Design review of a minibinder against a pentapeptide repeat protein

The target is a pentapeptide repeat-containing protein from Bacteroidota.

Target sequence: MPYDNLIGVSLDNLNLHRAELENTNLSTSSLIDSNLRGAFLYNASLERCNLQGTNLITADLRKTNLVQANLKGCLANFALFNEANLENANLIDANVDGTDFQGAVLRGAIMKCYHLDKANFKNSIFDDKTVWPDNFDAIQKGAIKV

Starting binder sequence: DKEIEKIVKIFEDGVKNNLTADEVLKKLSKEQVKLLRKNFIEILVKVMGKMGSKEEKKKAFELVANVKALSRQ

Folding the sequences together gives this model.
Amino acid sequence: MPYDNLIGVSLDNLNLHRAELENTNLSTSSLIDSNLRGAFLYNASLERCNLQGTNLITADLRKTNLVQANLKGCLANFALFNEANLENANLIDANVDGTDFQGAVLRGAIMKCYHLDKANFKNSIFDDKTVWPDNFDAIQKGAIKV
Amino acid sequence: DKEIEKIVKIFEDGVKNNLTADEVLKKLSKEQVKLLRKNFIEILVKVMGKMGSKEEKKKAFELVANVKALSRQ
């Protein structure tokens, strides 16, 4: 098992409040209903992770790889997703009140979130496959359609 | 290497004896805390590797991560 490779680990229902997980590779891991409030995940890989119901309030997810991650129902209040790659991620029913998506890649992401109007989308990137709630104008919020 | 294995043993015993992160942190010297922070992934993987069940591996991950987080203060 590689030292820098925590691929496919089961971490459901854990208390990982303020855990220092910067630059870790947690690809394909499950974190269902875990507490990651205030966690440090800068530059981590969470590709294809299951983060359903995870508490990410105030977490630092800047530059994270979240490609194809399941974030359904997570609490992302005031989380930092600056420059994160959320391509094809599922954020159905996520709470994004105060969430910072500046510079994030949202191509193909399902952005049917709560409180999307309170999130920062400046310079984020989305495409025709990105799913927004009815009547949400991502371009008006500063997102860039590619 | 030998000091990392001592740290791994402390965490292994902590998991098996259901110690809290605070209790484990108190068992680590300042030198061992510095090594934990520098070699976090190596120590984490080694402690998880000592566990025989999925549930123990989860507890190991949680304990090592929480001790590192507490040591920041």

None of these binders has been made or assayed, so all structures and binding effects are predictions.

Trial 1 makes the mutation K57->A in binder helix 5, where the lysine has no lasting contact with the target. The variant ranks better and becomes the template, the best design so far, on which further mutations are made. Alanine makes no lasting contact either, so the contacts do not explain the gain.

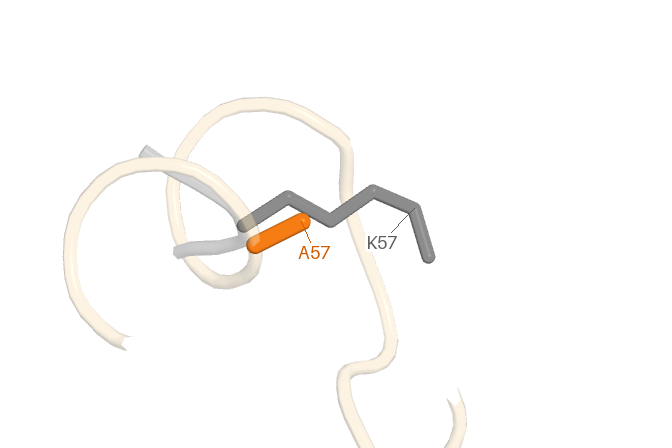
K57->A is shown with the old side chain gray and the new one orange; target residues are blue in close-ups, but none is near enough to appear here. In every panel, a dashed line is a polar contact in that particular model; only those that persist from model to model count as bonds in the text.

Trial 2, K68->Y, replaces a helix 5 lysine that lies against target E20 and forms a salt bridge with it. Predicted affinity falls sharply. The variant cannot be placed reliably on the target, possibly because a bulky neutral ring cannot replace the charge pairing.

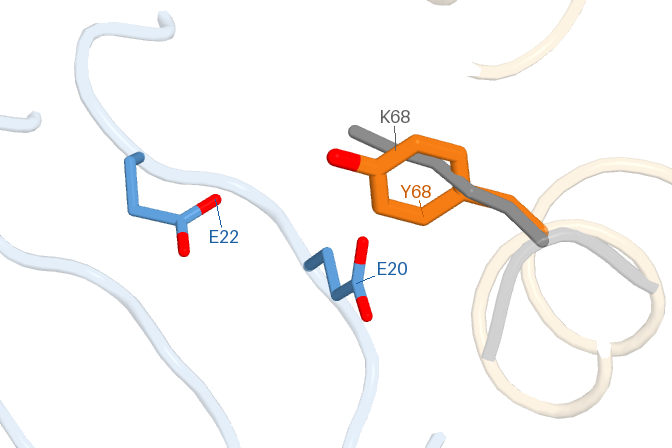
K68->Y is overlaid on the template's pose beside target E20 and E22.

In trial 3, R37->E reverses the charge of a helix 3 arginine that also forms a salt bridge with target E20. The mutation is computed to be strongly unfavorable. No dependable binding pose emerges, and the likely cause is that attraction to the target's carboxylate has become repulsion.

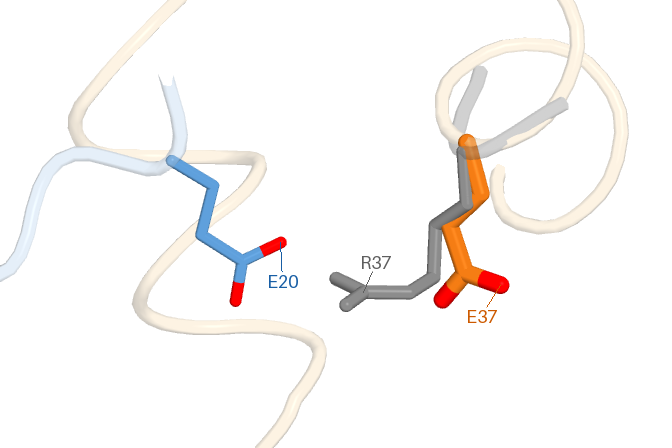
R37->E is shown with target E20.

Trial 4 combines R37->F, F61->W and K68->Y. Binder R37 and K68 both pair with target E20, while F61, in helix 5, rests on target L6, L11 and L16. The combination ranks far worse, and its placement is uncertain. K68->Y is already damaging alone, so the result says little about tryptophan at position 61.

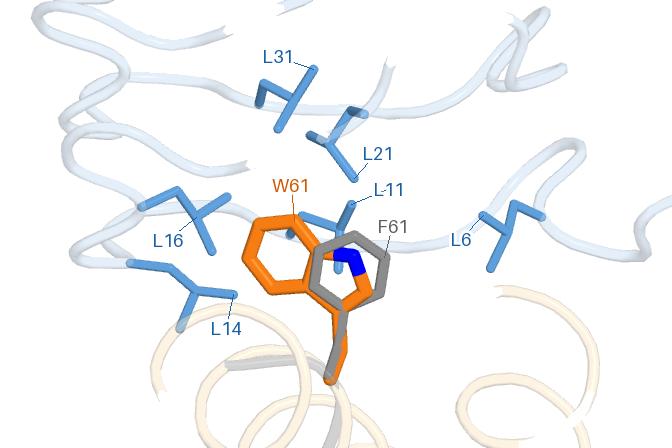
F61->W is overlaid on the template's pose among target L6, L11, L14, L16, L21 and L31.

Trial 5, R37->N, puts a short neutral amide in place of the arginine that reaches target E20. Predicted affinity falls. Asparagine finds no stable partner, and binder R72 also loses its contact with target F40. The penalty is smaller than with glutamate, which fits losing an attraction without adding a repulsion.

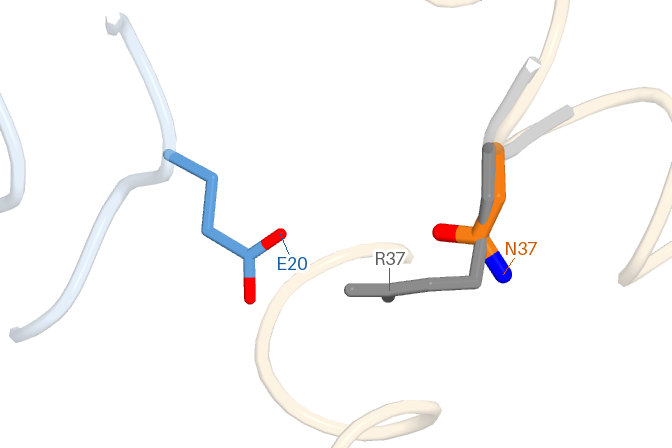
R37->N is shown with target E20.

Trial 6 makes F40->M and I41->V in binder helix 4, together with F61->Y. In the template, binder F40 touches target L21, I41 touches target T24, and F61 sits on target L6, L11 and L16. The set is computed to be highly unfavorable and yields no trustworthy pose. Burying a tyrosine hydroxyl among leucines could be costly, but none of the three mutations is tested alone.

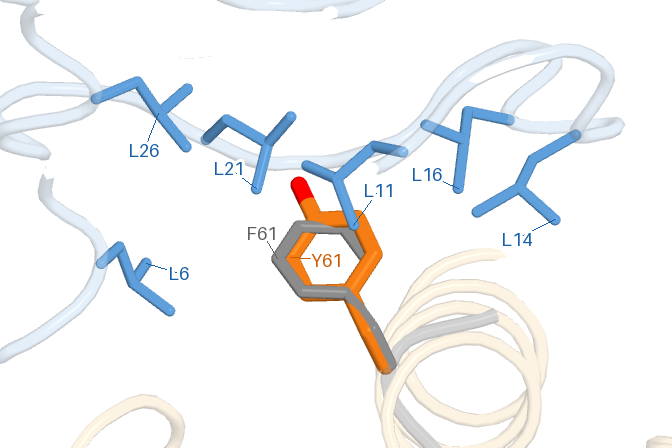
F61->Y is overlaid on the template's pose among target L6, L11, L14, L16, L21 and L26.

Trial 7 introduces K54->E in helix 5, where the template's lysine has no persistent target contact. Predicted affinity rises, and E54 joins A57 in the template. The glutamate only grazes target Y3 and S10, while binder I41 loses its packing against target T24. Such light contacts hardly account for the gain, although an acidic residue near the start of a helix may help stabilize it.

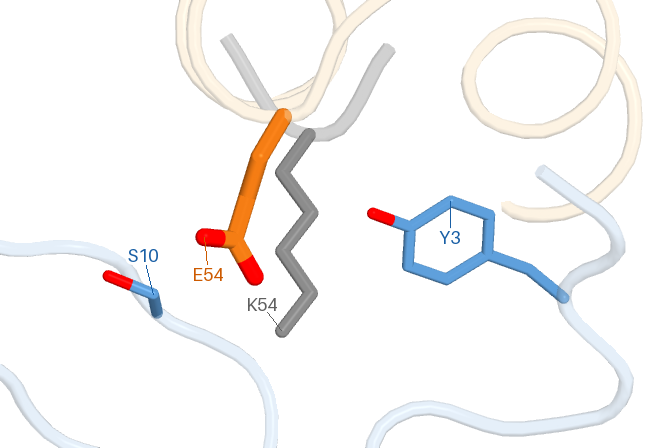
K54->E is shown with target Y3 and S10.

Trial 8, K58->R, changes a helix 5 lysine that runs along target S10, L11, D12 and L14 and hydrogen bonds to the D12 backbone. The ranking is essentially unchanged, and the template keeps lysine. Arginine retains the hydrogen bond and the packing on S10 and L14, and binder I41 regains target T24. Either long, basic side chain appears able to serve here.

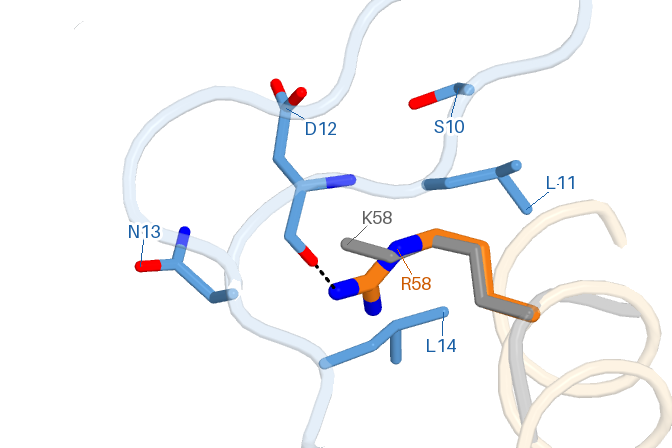
K58->R is shown along target S10, L11, D12, N13 and L14.

In trial 9, E62->L replaces a helix 5 glutamate that lies against target L14 and hydrogen bonds to the backbone of target N15. The variant ranks much worse. Leucine still touches L14, and binder I41 picks up target T24, but the hydrogen bond is gone. That bond probably matters more than added hydrophobicity, since leucine offers nothing to a polar backbone group.

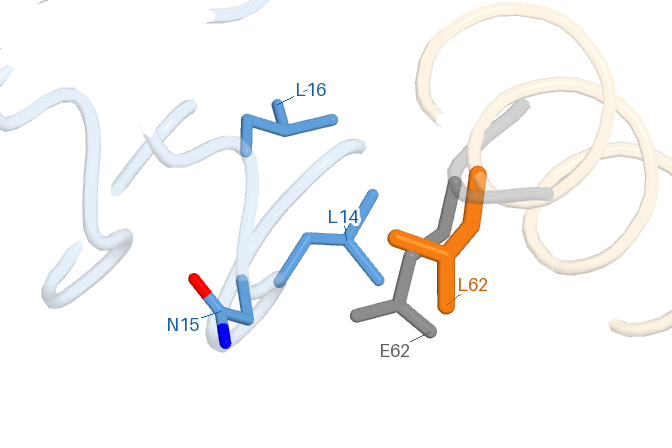
E62->L is shown with target L14, N15 and L16.

Trial 10, E56->D, shortens a helix 5 residue that has no regular contact with the target. The mutation is computed to be about neutral and is not carried forward. Aspartate also makes no regular contact and has the same charge, which likely explains the indifference.

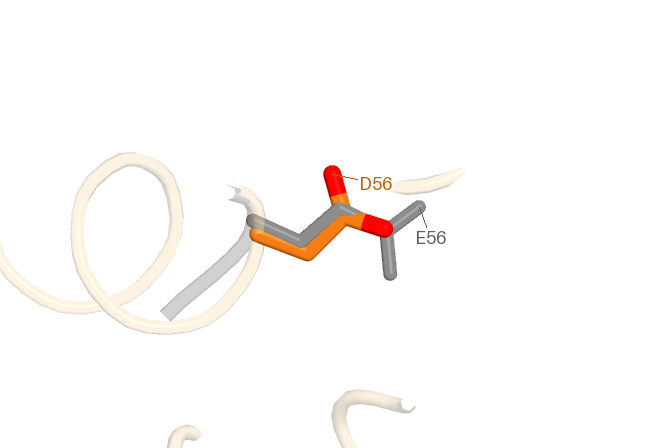
E56->D is shown with no target residue near enough to draw.

Trial 11 makes F61->L alone, at a ring that now contacts target L6, L11, L16 and L26. Predicted affinity falls steeply. Leucine reaches only L11 and L16, and binder K58 loses its packing on target S10. Hydrophobic character alone seems insufficient: this cluster of leucines apparently needs the breadth of a phenyl ring to span it.

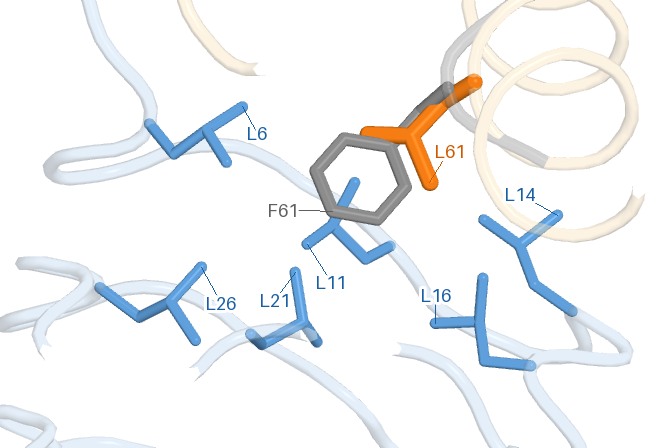
F61->L is shown among target L6, L11, L14, L16, L21 and L26.

Trial 12, K58->Y, exchanges the lysine that lines target S10, L11, D12 and L14 and bonds to the D12 backbone. The result ranks far worse, with no reliable bound arrangement. Since arginine is tolerated, the position probably needs a flexible, positively charged hydrogen bond donor, a role that a rigid phenol fills poorly.

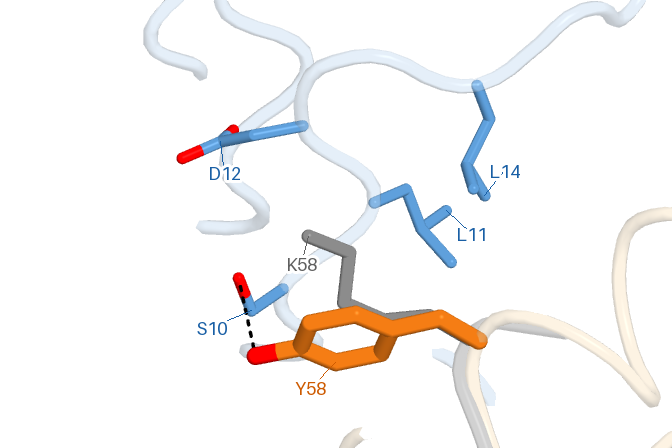
K58->Y is shown with target S10, L11, D12 and L14.

Trial 13, R37->A, trims the arginine paired with target E20 to a methyl group. This is computed to be unfavorable. Alanine has no lasting target contact, and new packing elsewhere (binder I41 on target T24, F61 on target L21, A69 on target R18) does not compensate. As with asparagine, the missing salt bridge is the likely cost.

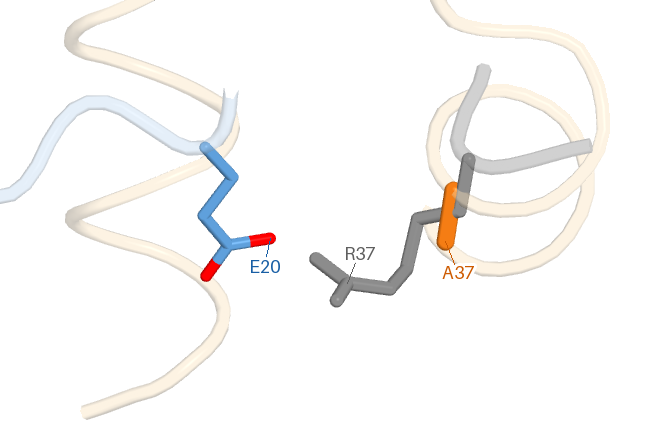
R37->A is shown with target E20.

In trial 14, M48->F replaces a helix 4 methionine that rests against target Y3. Predicted affinity falls by a wide margin. The phenylalanine contacts target L6 and V9 instead, and binder V45 loses Y3 as well. The stiffer ring may disturb the way the target's N-terminal segment lies on helix 4.

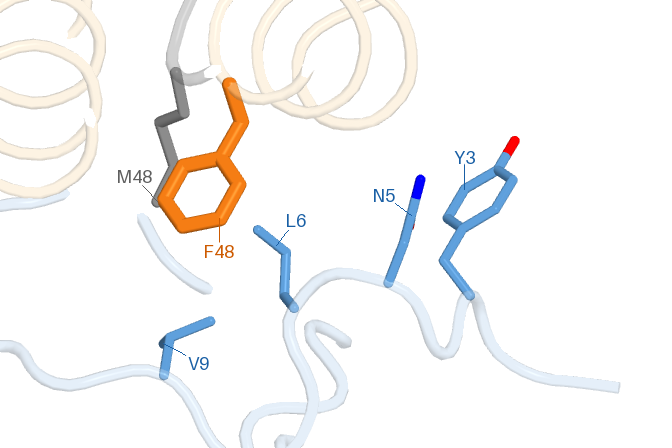
M48->F is shown with target Y3, N5, L6 and V9.

Trial 15 combines K58->R, N66->I and R72->F. Binder K58 and N66 hydrogen bond to the backbones of target D12 and N15, respectively. R72, in the loop after helix 5, forms a salt bridge with target E20 and lies against both it and target F40. The variant ranks much worse. R58 keeps its hydrogen bond, but I66 merely packs against target L16 and F72 against E20. Binder R37 also loses its salt bridge, though F61 gains target L21. Because K58->R is neutral alone, the polar contacts lost with the other two mutations are the likelier cause, in unknown shares.

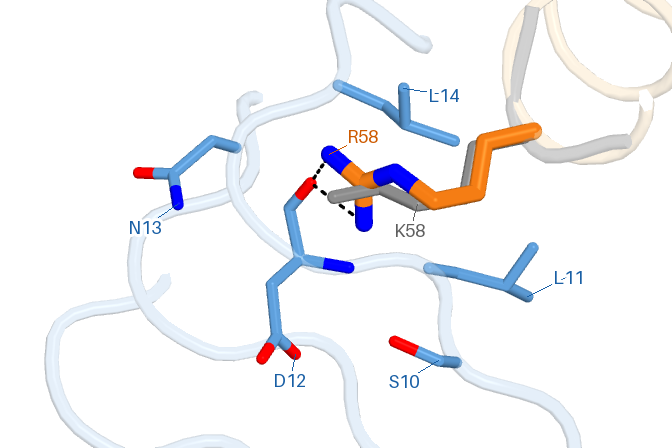
K58->R is shown beside target S10, L11, D12, N13 and L14.

Trial 16 brings together F40->H, M48->F and A65->G. Binder F40 contacts target L21, M48 contacts target Y3, and A65, in helix 5, just brushes target L16 and A19. The combination is computed to be very unfavorable, and its pose is unresolved. M48->F could account for that alone, so the other two mutations cannot be judged.

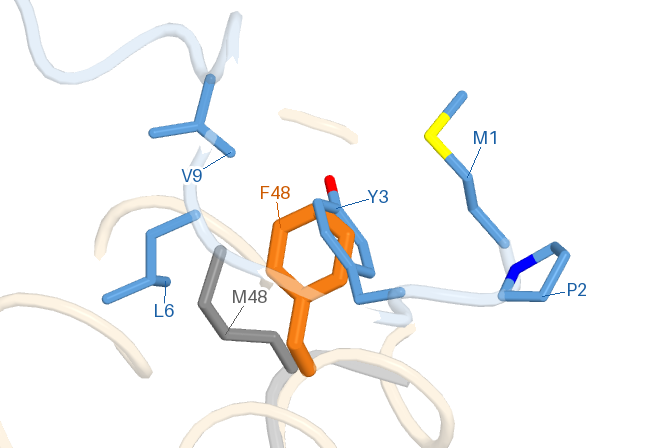
M48->F is overlaid on the template's pose near target M1, P2, Y3, L6 and V9.

Trial 17, R72->K, keeps the positive charge of the residue that pairs with target E20 and leans on target F40. The variant ranks worse. Lysine makes only glancing contact with both, although binder E54 gains a hydrogen bond to target S10. Arginine's longer reach and flat guanidinium group probably let it engage the carboxylate and the ring together.

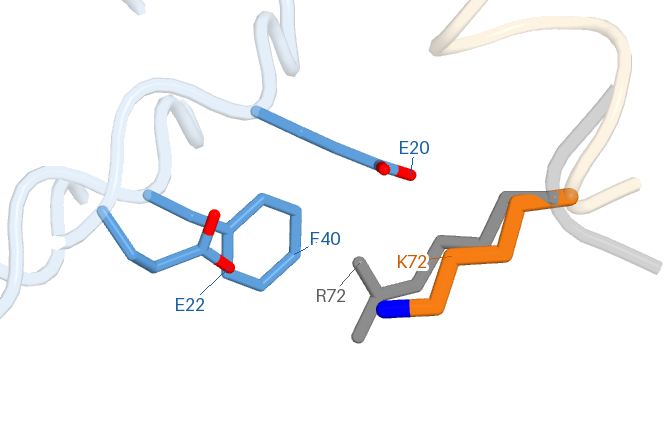
R72->K is shown with target E20, E22 and F40.

Trial 18 makes V45->Q, M48->F and R72->K. Binder V45, in helix 4, sits against target Y3, D4, N5 and L6, while M48 touches target Y3 and R72 engages target E20 and F40. Predicted affinity falls a long way. Q45 keeps only N5 and L6, F48 touches target V9, and binder A57 loses the contact it has with Y3 in this template. K72 does form a salt bridge with E20 here, E54 bonds to target S10 and F61 gains target L21. The loss of Y3 packing echoes trial 14 and plausibly outweighs these contacts, but the effect of V45->Q is not isolated.

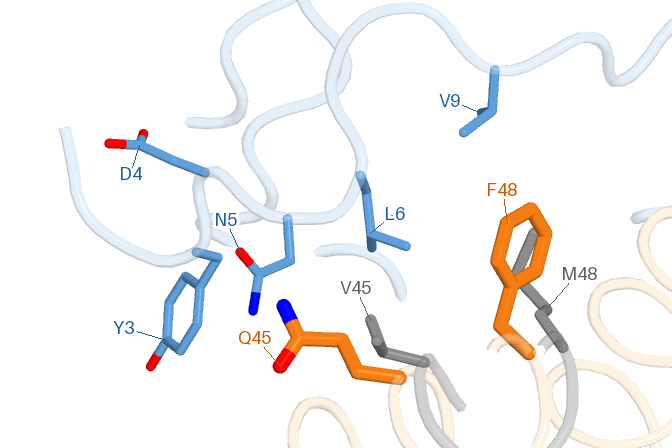
V45->Q and M48->F are shown with target Y3, D4, N5, L6 and V9.

Trial 19 combines I41->L, L44->V and A65->V. In helix 4, I41 lightly touches target L6 and T24, and L44 rests on L6; in helix 5, A65 skims target L16 and A19. The set is computed to be favorable and becomes the template. L41 and V44 both pack against L6, V65 settles onto L16 and A19, and binder M51 gains a backbone hydrogen bond with target M1. A closer hydrophobic fit is the likely reason, though no single mutation can take the credit.

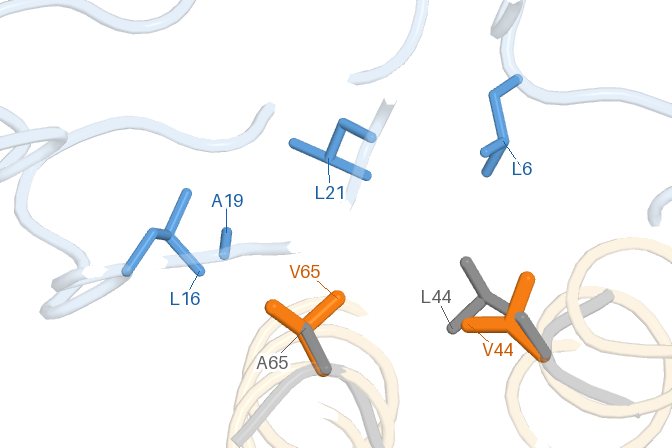
A65->V and L44->V are shown with target L6, L16, A19 and L21.

The best design overall comes from trial 19 and carries I41->L, L44->V, K54->E, K57->A and A65->V. It ranks far better than the start, and its interface is predicted with confidence.

Final binder sequence: DKEIEKIVKIFEDGVKNNLTADEVLKKLSKEQVKLLRKNFLEIVVKVMGKMGSEEEAKKAFELVVNVKALSRQ

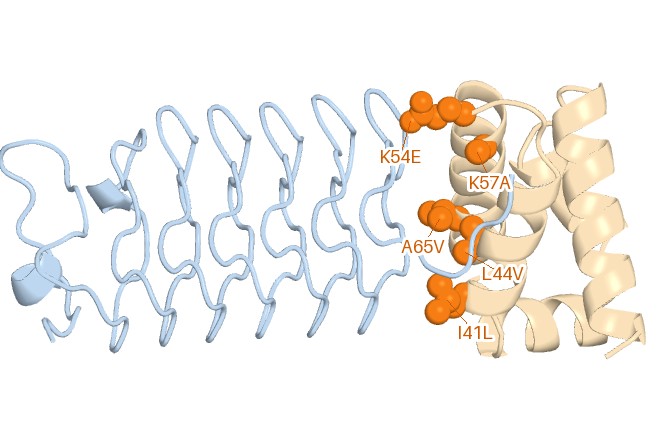
The final complex has the target in pale blue and the binder in pale orange, with side chains that differ from the start as orange spheres.

The predictions favor a binder that covers the target's loop leucines with closely fitted nonpolar side chains. That means phenylalanine at binder position 61, against target L6, L11 and L16, with binder F40 retained on target L21. Binder L41, V44 and V65 are favored as a set. In the best design, V45, a flexible M48 and a small A57 hold target Y3, E54 lies against target S10, and the backbones of binder G49 and M51 bond to target M1.

Around this core, the predictions favor polar side chains that meet the target's backbone: lysine or arginine at 58 for target D12, and glutamate at 62 for target N15, joined on weaker evidence by asparagine at 66. Target E20 is best served by binder R37, K68 and R72, with arginine preferred to lysine at 72. The changes to avoid are neutralizing or reversing the charges around target E20, trading backbone hydrogen bonds for hydrophobic contact, shrinking binder F61, and placing aromatic rings at binder positions 48, 58 or 68.